# Side-chain swaps in a nanobody against RL22

A protein surface that mixes charged side chains, nonpolar groups and exposed loop backbone poses a chemical problem: a binder has to cover the nonpolar parts while replacing the water it strips from the polar ones. The site examined here, on RL22 from Enterocytozoonidae, was such a surface.

Target sequence, possibly a single domain: MTAEIRKFVVDFAEQKKDGIVASDDLISYLQAVMKVRNSKIFAAKELQFKDNTTSVEIECKENAVVKKNMKQYVRRFLRYKSLANYIKVMGDGSNKISLNYINPVEEDAEE

Starting nanobody (VHH) sequence: QVQLQESGGGLVQAGGSLKLSCTASGLISSIFYLGWFRQIARKKREFVASILVSDGSTNYLDSVKGRFIISRDDAKNTLYLQMNSLKPEDTAVYYCAALLRYSPSVNFGESGYWGQGTQVTVSS

Here is the predicted structure of the unmutated complex.
């Protein structure tokens, strides 16, 4: 059994600059949502958040949280803030997740 | 589709306070984001403060946190910026800005709805 440390980076520099997304809002939301669904992991402090102002780093042990799950949590955050029609969640490699503005003309290609 | 009108700017001594107002009209039910930006002479507009309509959450430029307070009065369709402990560095034209749910572009610095601006001058 591999007890590897996984690290995700959620990057929202453009949205922070525009005052649309803040790191503390994102962290508070993820903590609340992930505590409900993963109470044992959260209670064991196997889930750590680092606030880098324009990005948030999420570290966890084990494979309880994978990139697909993290992207889904971030998409739910955007729905909670009523931003899902304007901002999409993009992966660009192993564990980096970015927020990008949606251009309505370009969005048709991603369905 | 949305008109924004700022007021409340003026001249104030350092350490003083001003309260800016921005009244919105038109398709105001479509607004999801309201904010204040400022333009210091010969610089790009910079974000100052914002409020999301969905949950009322606020964000601030780091250099104004603790000094500026954004708020809104939904009944009056008015956005406010209370500016306290003003510094000469706060001298700028202040703009009210809005994003609508159906905006063709979301690059806010270039495509939001903007007022005409109100001058704030802080003397030393």
């Amino acid at each position: 059994m591999t007890a590897e440390i996984r690290k995700f980076v959620v990057d929202f520099a453009e949205q922070k600059k525009d005052g649309i997304v803040a790191s503390d809002d994102l962290i508070s939301y993820l903590q609340a949502v992930m505590k409900v669904r993963n109470s044992k992991i959260f209670a064991a402090k196997e889930l750590q958040f680092k606030d880098n102002t324009t990005s948030v780093e999420i570290e966890c042990k084990e494979n309880a949280v994978v990139k697909k799950n993290m992207k889904q949590y971030v998409r739910r955050f955007l729905r909670y803030k009523s931003l899902a029609n304007y901002i999409k969640v993009m992966g660009d490699g192993s564990n980096k997740i970015s927020l990008n503005y949606i251009n309505p003309v370009e969005e048709d290609a991603e369905e | 589709q949305v008109q924004l009108q700022e007021s409340g700017g003026g001249l104030v001594q350092a350490g003083g306070s001003l309260k800016l107002s921005c009244t919105a009209s038109g398709l105001i039910s479509s607004i999801f984001y309201l904010g204040w930006f400022r333009q210091i002479a010969r610089k790009k507009r910079e974000f100052v403060a914002s409020i999301l309509v969905s949950d009322g959450s606020t964000n601030y430029l780091d250099s104004v946190k603790g000094r500026f307070i954004i708020s809104r009065d939904d009944a009056k369709n008015t956005l406010y910026l209370q500016m306290n402990s003003l510094k000469p560095e706060d001298t700028a034209v202040y703009y009210c800005a809005a994003l609508l749910r159906y905006s063709p572009s979301v690059n806010f610095g270039e495509s939001g709805y903007w007022g005409q601006g109100t001058q704030v001058t802080v003397s030393s």

All structures and binding effects were predicted by a model, and none was measured in an experiment. Residues were numbered sequentially along each chain, without an antibody numbering scheme. Each candidate carried swaps in the binder and was compared with the reference, the best design up to that point.

## CDR1 and CDR2

Candidate 1 carried Y33H+S54Y, exchanging a CDR1 tyrosine for a smaller ring and a CDR2 serine for a bulky one. The starting design had no reliable placement on RL22, so neither old residue had known partners. The candidate was a poorer predicted binder. Its placement was also uncertain, and the effects of the swaps could not be separated.

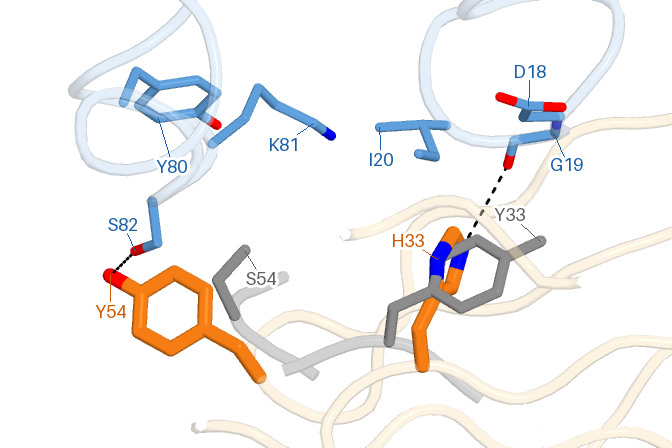
Y33H+S54Y with target D18, G19, I20, Y80, K81 and S82; close-ups show old side chains in gray, new ones in orange and target residues in blue. Dashes in these pictures mark polar contacts in a single prediction; the text counts only contacts that most of the models share.

Candidate 2, S57N, put an amide in place of a CDR2 hydroxyl whose partners were likewise unknown. It was inferior by the score. No dependable complex emerged to explain why.

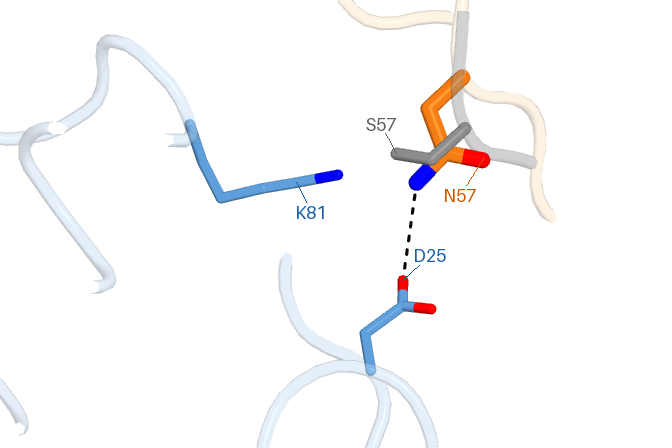
S57N with target D25 and K81.

Candidate 3, D55E+N59A, lengthened an acid and removed an amide in CDR2, again without established contacts. By the model, it was less likely to bind. Its position on the target stayed unresolved, leaving the cause open.

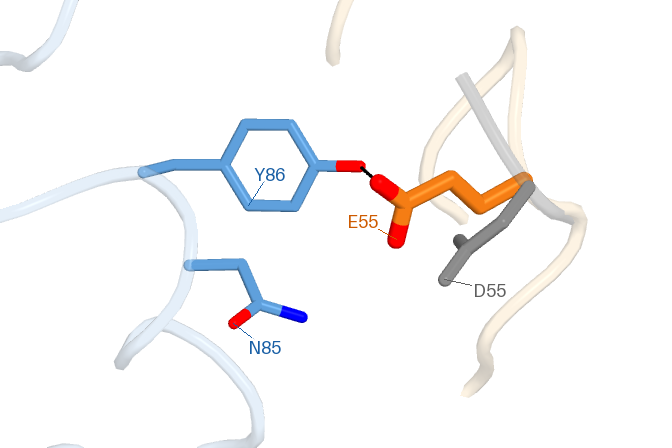
D55E with target N85 and Y86, the old binder laid onto the new pose.

Candidate 4 made Y33H alone, at the same unplaced CDR1 tyrosine. It was a poorer predicted binder, and the starting design remained the reference. No contacts could be assigned, but the single swap suggested that histidine lacked something tyrosine supplied, perhaps reach or nonpolar surface.

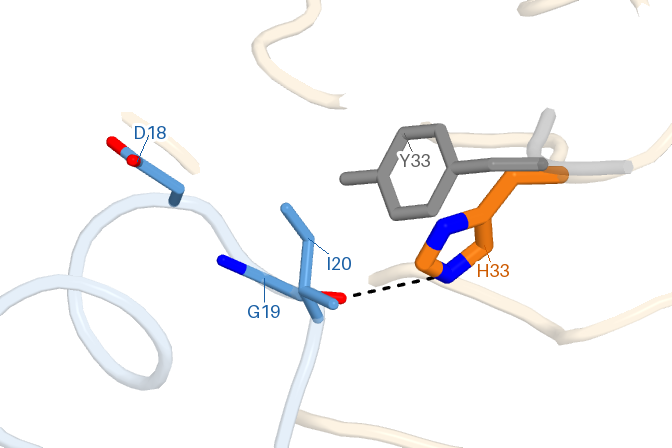
Y33H with target D18, G19 and I20.

Candidate 5, F32M, replaced the neighboring phenylalanine, also without known partners, with a flexible thioether. It was far superior by the score and became the reference. The model now placed the binder with confidence, with M32 resting against target S82 and binder Y33 against target I20. The rigid phenyl ring may have obstructed a close approach that a less bulky side chain allowed.

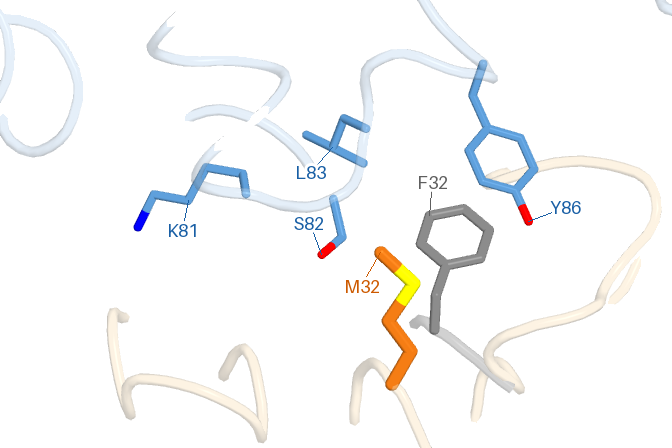
F32M with target K81, S82, L83 and Y86.

## Around target I20 and Y86

Candidate 6 combined M32H+Y33L. In the reference, M32 lay against target S82, while Y33 covered target I20 and hydrogen-bonded to its backbone. The pair was predicted to diminish binding greatly, and the defined pose was lost. Leucine has no hydroxyl to make the tyrosine's bond, which offered a plausible cause, although this candidate isolated neither swap.

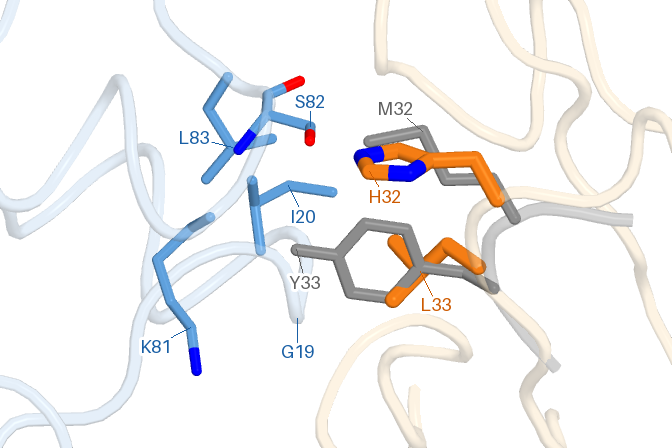
M32H+Y33L with target G19, I20, K81, S82 and L83.

Candidate 7, L52E+V106R, placed charges at two nonpolar positions. Binder L52 had leaned on target K81, and V106 in CDR3 had sat among target I20, Y86 and Y101. The result was a far poorer predicted binder with no reliable placement. A long, charged arginine probably fitted badly in that nonpolar cluster, though the glutamate could also have contributed.

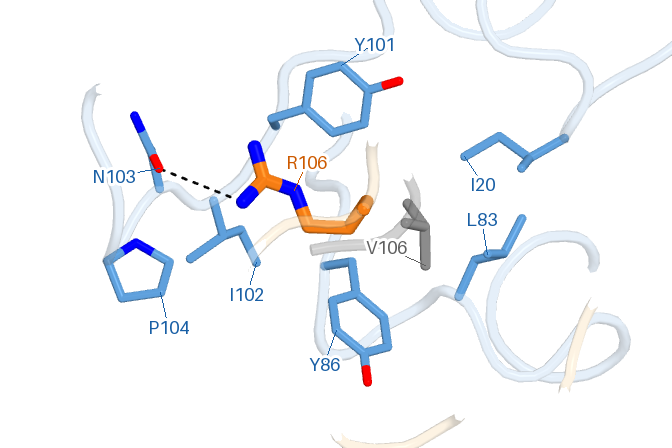
V106R with target I20, L83, Y86, Y101, I102, N103 and P104.

Candidate 8 carried Y33I+N107R. Binder Y33 had engaged target I20 through both packing and a hydrogen bond, whereas N107 only grazed target D18. The model rated this candidate much less likely to bind and could not settle on a complex. Loss of the tyrosine's ring and hydroxyl was a reasonable explanation, but the arginine's own effect could not be read from the pair.

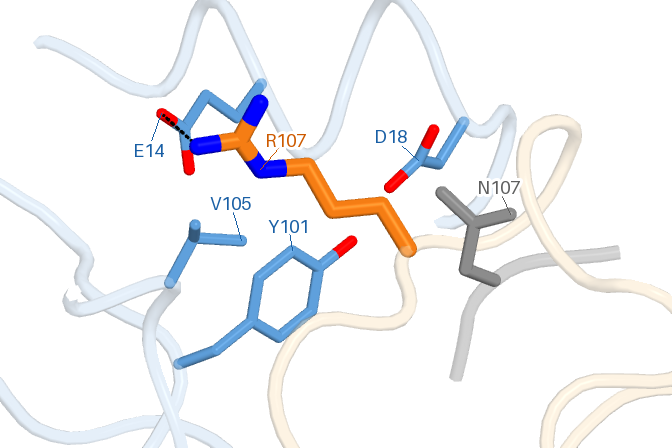
N107R with target E14, D18, Y101 and V105.

Candidate 9, S50G+S103I, changed two serines. S50 had hydrogen-bonded to the backbone of target G19, and the backbone of S103 to target Y86. It was far inferior by the score, and its pose was uncertain. Glycine removed a hydroxyl, while a branched isoleucine may have altered the shape of CDR3. Either could have accounted for the loss.

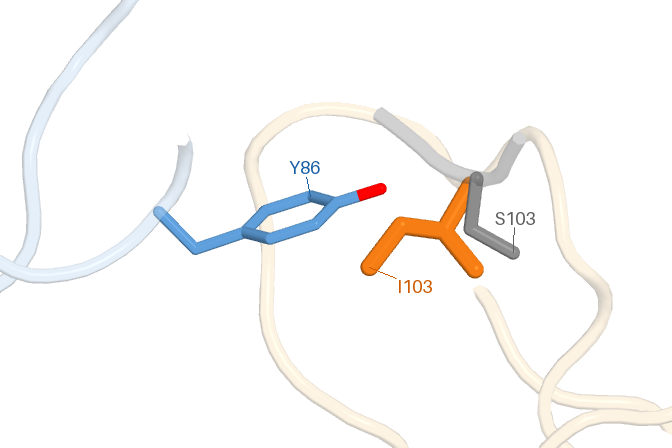
S103I with target Y86, the variant laid onto the earlier design's pose.

Candidate 10, Y33I+V106P, altered two residues that met at target I20, with V106 also reaching target Y86 and Y101. These swaps were predicted to diminish binding sharply, and no trustworthy contacts remained. Isoleucine could not reproduce the tyrosine's hydrogen bond, and proline restricts the backbone, so the grip on I20 may have weakened from both CDR1 and CDR3.

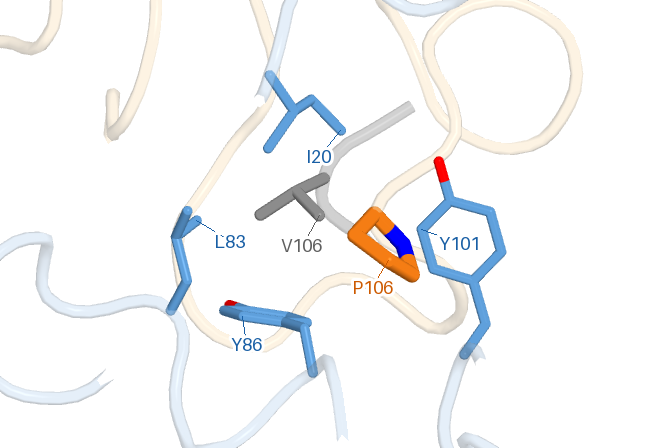
V106P with target I20, L83, Y86 and Y101.

Candidate 11 made N107R alone, at the asparagine that had only brushed target D18. It was a better predicted binder and became the reference, which now carried F32M+N107R. The arginine formed a salt bridge with D18 and lay along target Y101 and V105, so both its charge and its length probably helped. This result pointed to Y33I as the likely liability in candidate 8.

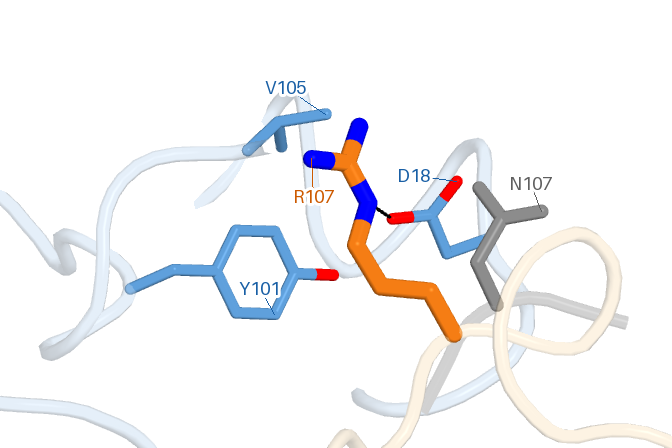
N107R with target D18, Y101 and V105.

## Around target K16 and K81

Candidate 12 carried N59L+S103E. Binder N59 had hydrogen-bonded to target K16 and the backbone of V21 while touching G19 and A22, and binder S103 had bonded through its backbone to target Y86. The candidate was far inferior by the score.

L59 lay against target I20, V21 and A22 without the amide's hydrogen bonds, while E103 kept the backbone bond. Elsewhere, binder Y33 gained contact with target L83, and binder D62 formed a salt bridge with target K16. These additions apparently did not compensate for the lost polar bonds, although a cost from the new glutamate could not be excluded.

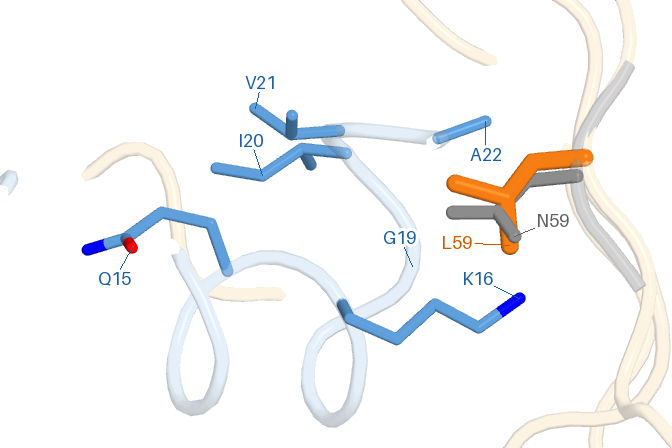
N59L with target Q15, K16, G19, I20, V21 and A22.

Candidate 13 combined M32H+G109E. M32 had rested on target S82, and G109 in CDR3 had no persistent partner on the target. By the model, this candidate was more likely to bind, and both swaps entered the reference.

H32 kept the S82 contact and added a hydrogen bond to the backbone of target K81, while E109 made no lasting contact. The new bond was the most evident explanation, but an indirect effect of E109 remained possible. That histidine was accommodated here also suggested that Y33L had been the main problem in candidate 6.

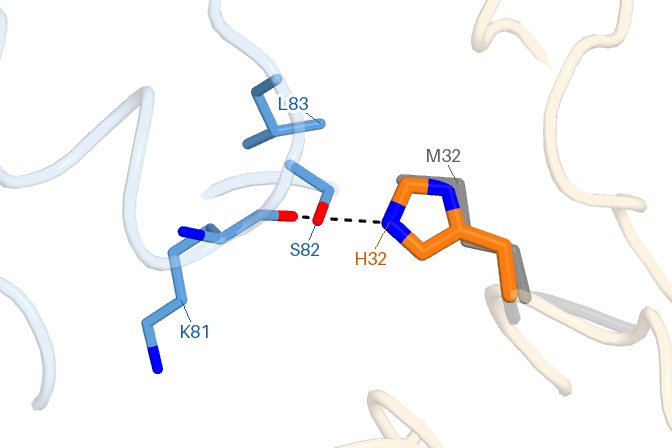
M32H with target K81, S82 and L83.

Candidate 14, D55I+R107I, replaced two charges with isoleucine. D55 had formed a salt bridge with target K81. In the current reference, R107 touched target Y101 but no longer showed its bridge to D18. The candidate was a poorer predicted binder.

I55 lay against target Y80 and K81, I107 retained the Y101 contact, and binder N59 gained a hydrogen bond to the backbone of target G19. Nonpolar contact seemed an inadequate substitute for pairing with the lysine, though removal of the arginine may have shared the blame.

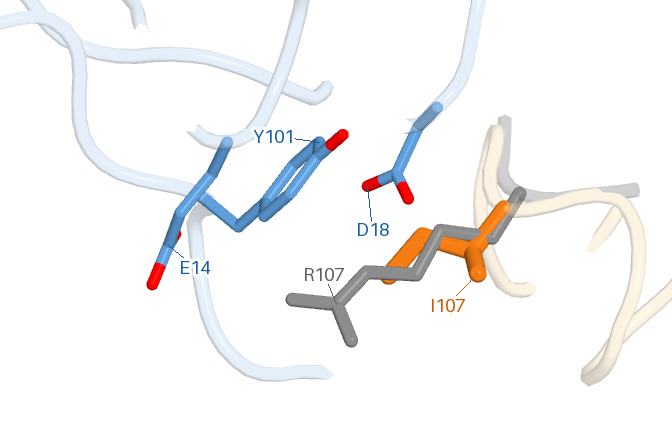
R107I with target E14, D18 and Y101.

## The target backbone at G19, I20 and Y80

Candidate 15, S50D, introduced an acid where serine had hydrogen-bonded to the backbone of target G19. It was much less likely to bind, by the model, and could no longer be placed reliably. A charged aspartate cannot donate a hydrogen bond as serine does, and its larger side chain was probably costly to bury against the target loop.

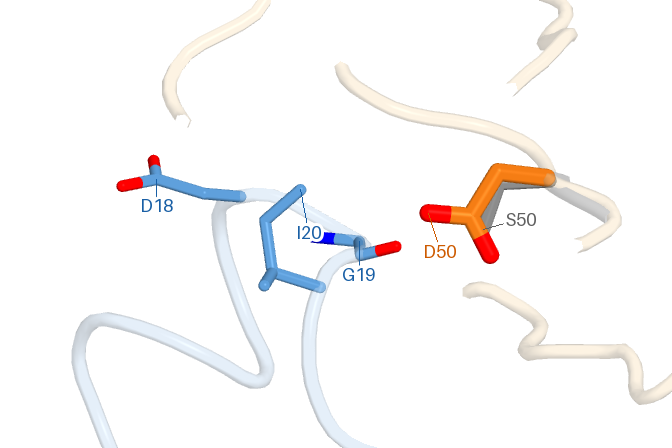
S50D with target D18, G19 and I20, the variant laid onto the earlier design's pose.

Candidate 16, Y33T, shortened the residue that bonded to the backbone of target I20 and by now covered both I20 and L83. It was inferior by the score. Threonine made no sustained contact with the target, binder H32 lost its packing against target S82, and binder V106 came away from I20. A hydroxyl alone thus appeared insufficient without a ring to carry it to the target and support the neighboring contacts.

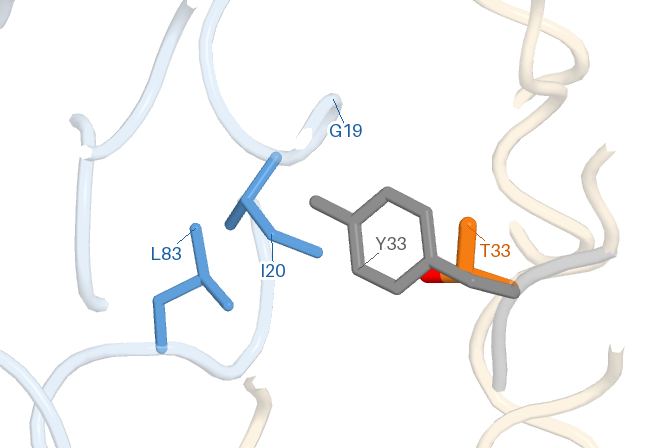
Y33T with target G19, I20 and L83.

Candidate 17, L52Y, put a phenol in place of the leucine lying against target K81. Predicted binding was essentially unchanged, and the reference was retained. Y52 kept the K81 contact and hydrogen-bonded to the backbone of target Y80. Binder D55 and S57 gained hydrogen bonds to target Y80 and D25, respectively. However, D55 also came close to the like charge of D25, and binder V106 lost contact with target I20, so gains and costs may have cancelled.

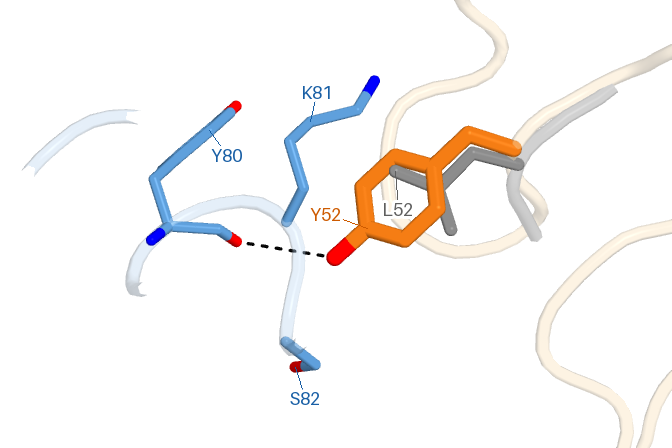
L52Y with target Y80, K81 and S82.

## The interface as a whole

The best design was candidate 13, which differed from the start by F32H+N107R+G109E. It was a far better predicted binder than the starting nanobody, and its interface was modelled with confidence.

Final sequence: QVQLQESGGGLVQAGGSLKLSCTASGLISSIHYLGWFRQIARKKREFVASILVSDGSTNYLDSVKGRFIISRDDAKNTLYLQMNSLKPEDTAVYYCAALLRYSPSVRFEESGYWGQGTQVTVSS

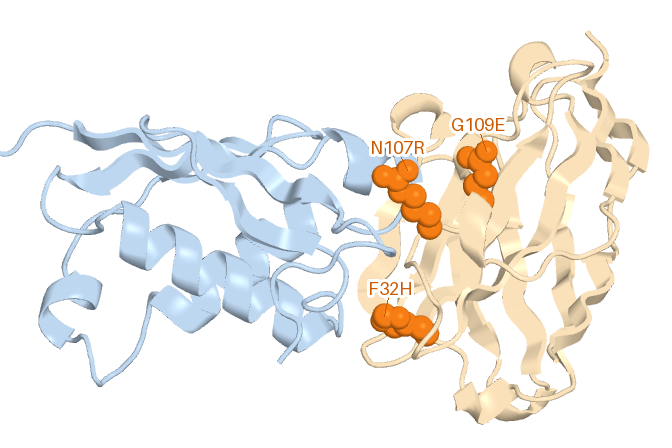
The whole final complex, with the target in pale blue, the binder in pale orange and side chains that differ from the start as orange spheres.

The predictions favored a nonpolar center around target I20, covered by binder Y33, V106 and F108, with the compact valine also reaching target L83, Y86 and Y101. Beside it they favored neutral hydrogen-bonding side chains matched to the target backbone: S50 to G19, Y33 to I20 and N59 to V21. The binder framework took part too, with F47 against target D18 and G19, the Y60 backbone bonded to target K16, and K65 paired with target D24, although these positions were never varied.

Around target K81, the model preferred methionine or histidine to phenylalanine at binder position 32, accepted leucine or tyrosine at 52, and leaned toward an aspartate at 55 and a serine at 57. At position 107, it favored a long arginine able to reach target Y101.

The clearest swaps to avoid were smaller replacements for Y33 and an acid at position 50. Evidence from paired swaps also weighed against arginine or proline at 106, nonpolar residues at 55 or 59, and larger residues at 103. Overall, the predictions favored keeping the packing and backbone hydrogen bonds around target I20 intact while adding complementary polar contacts at the edges.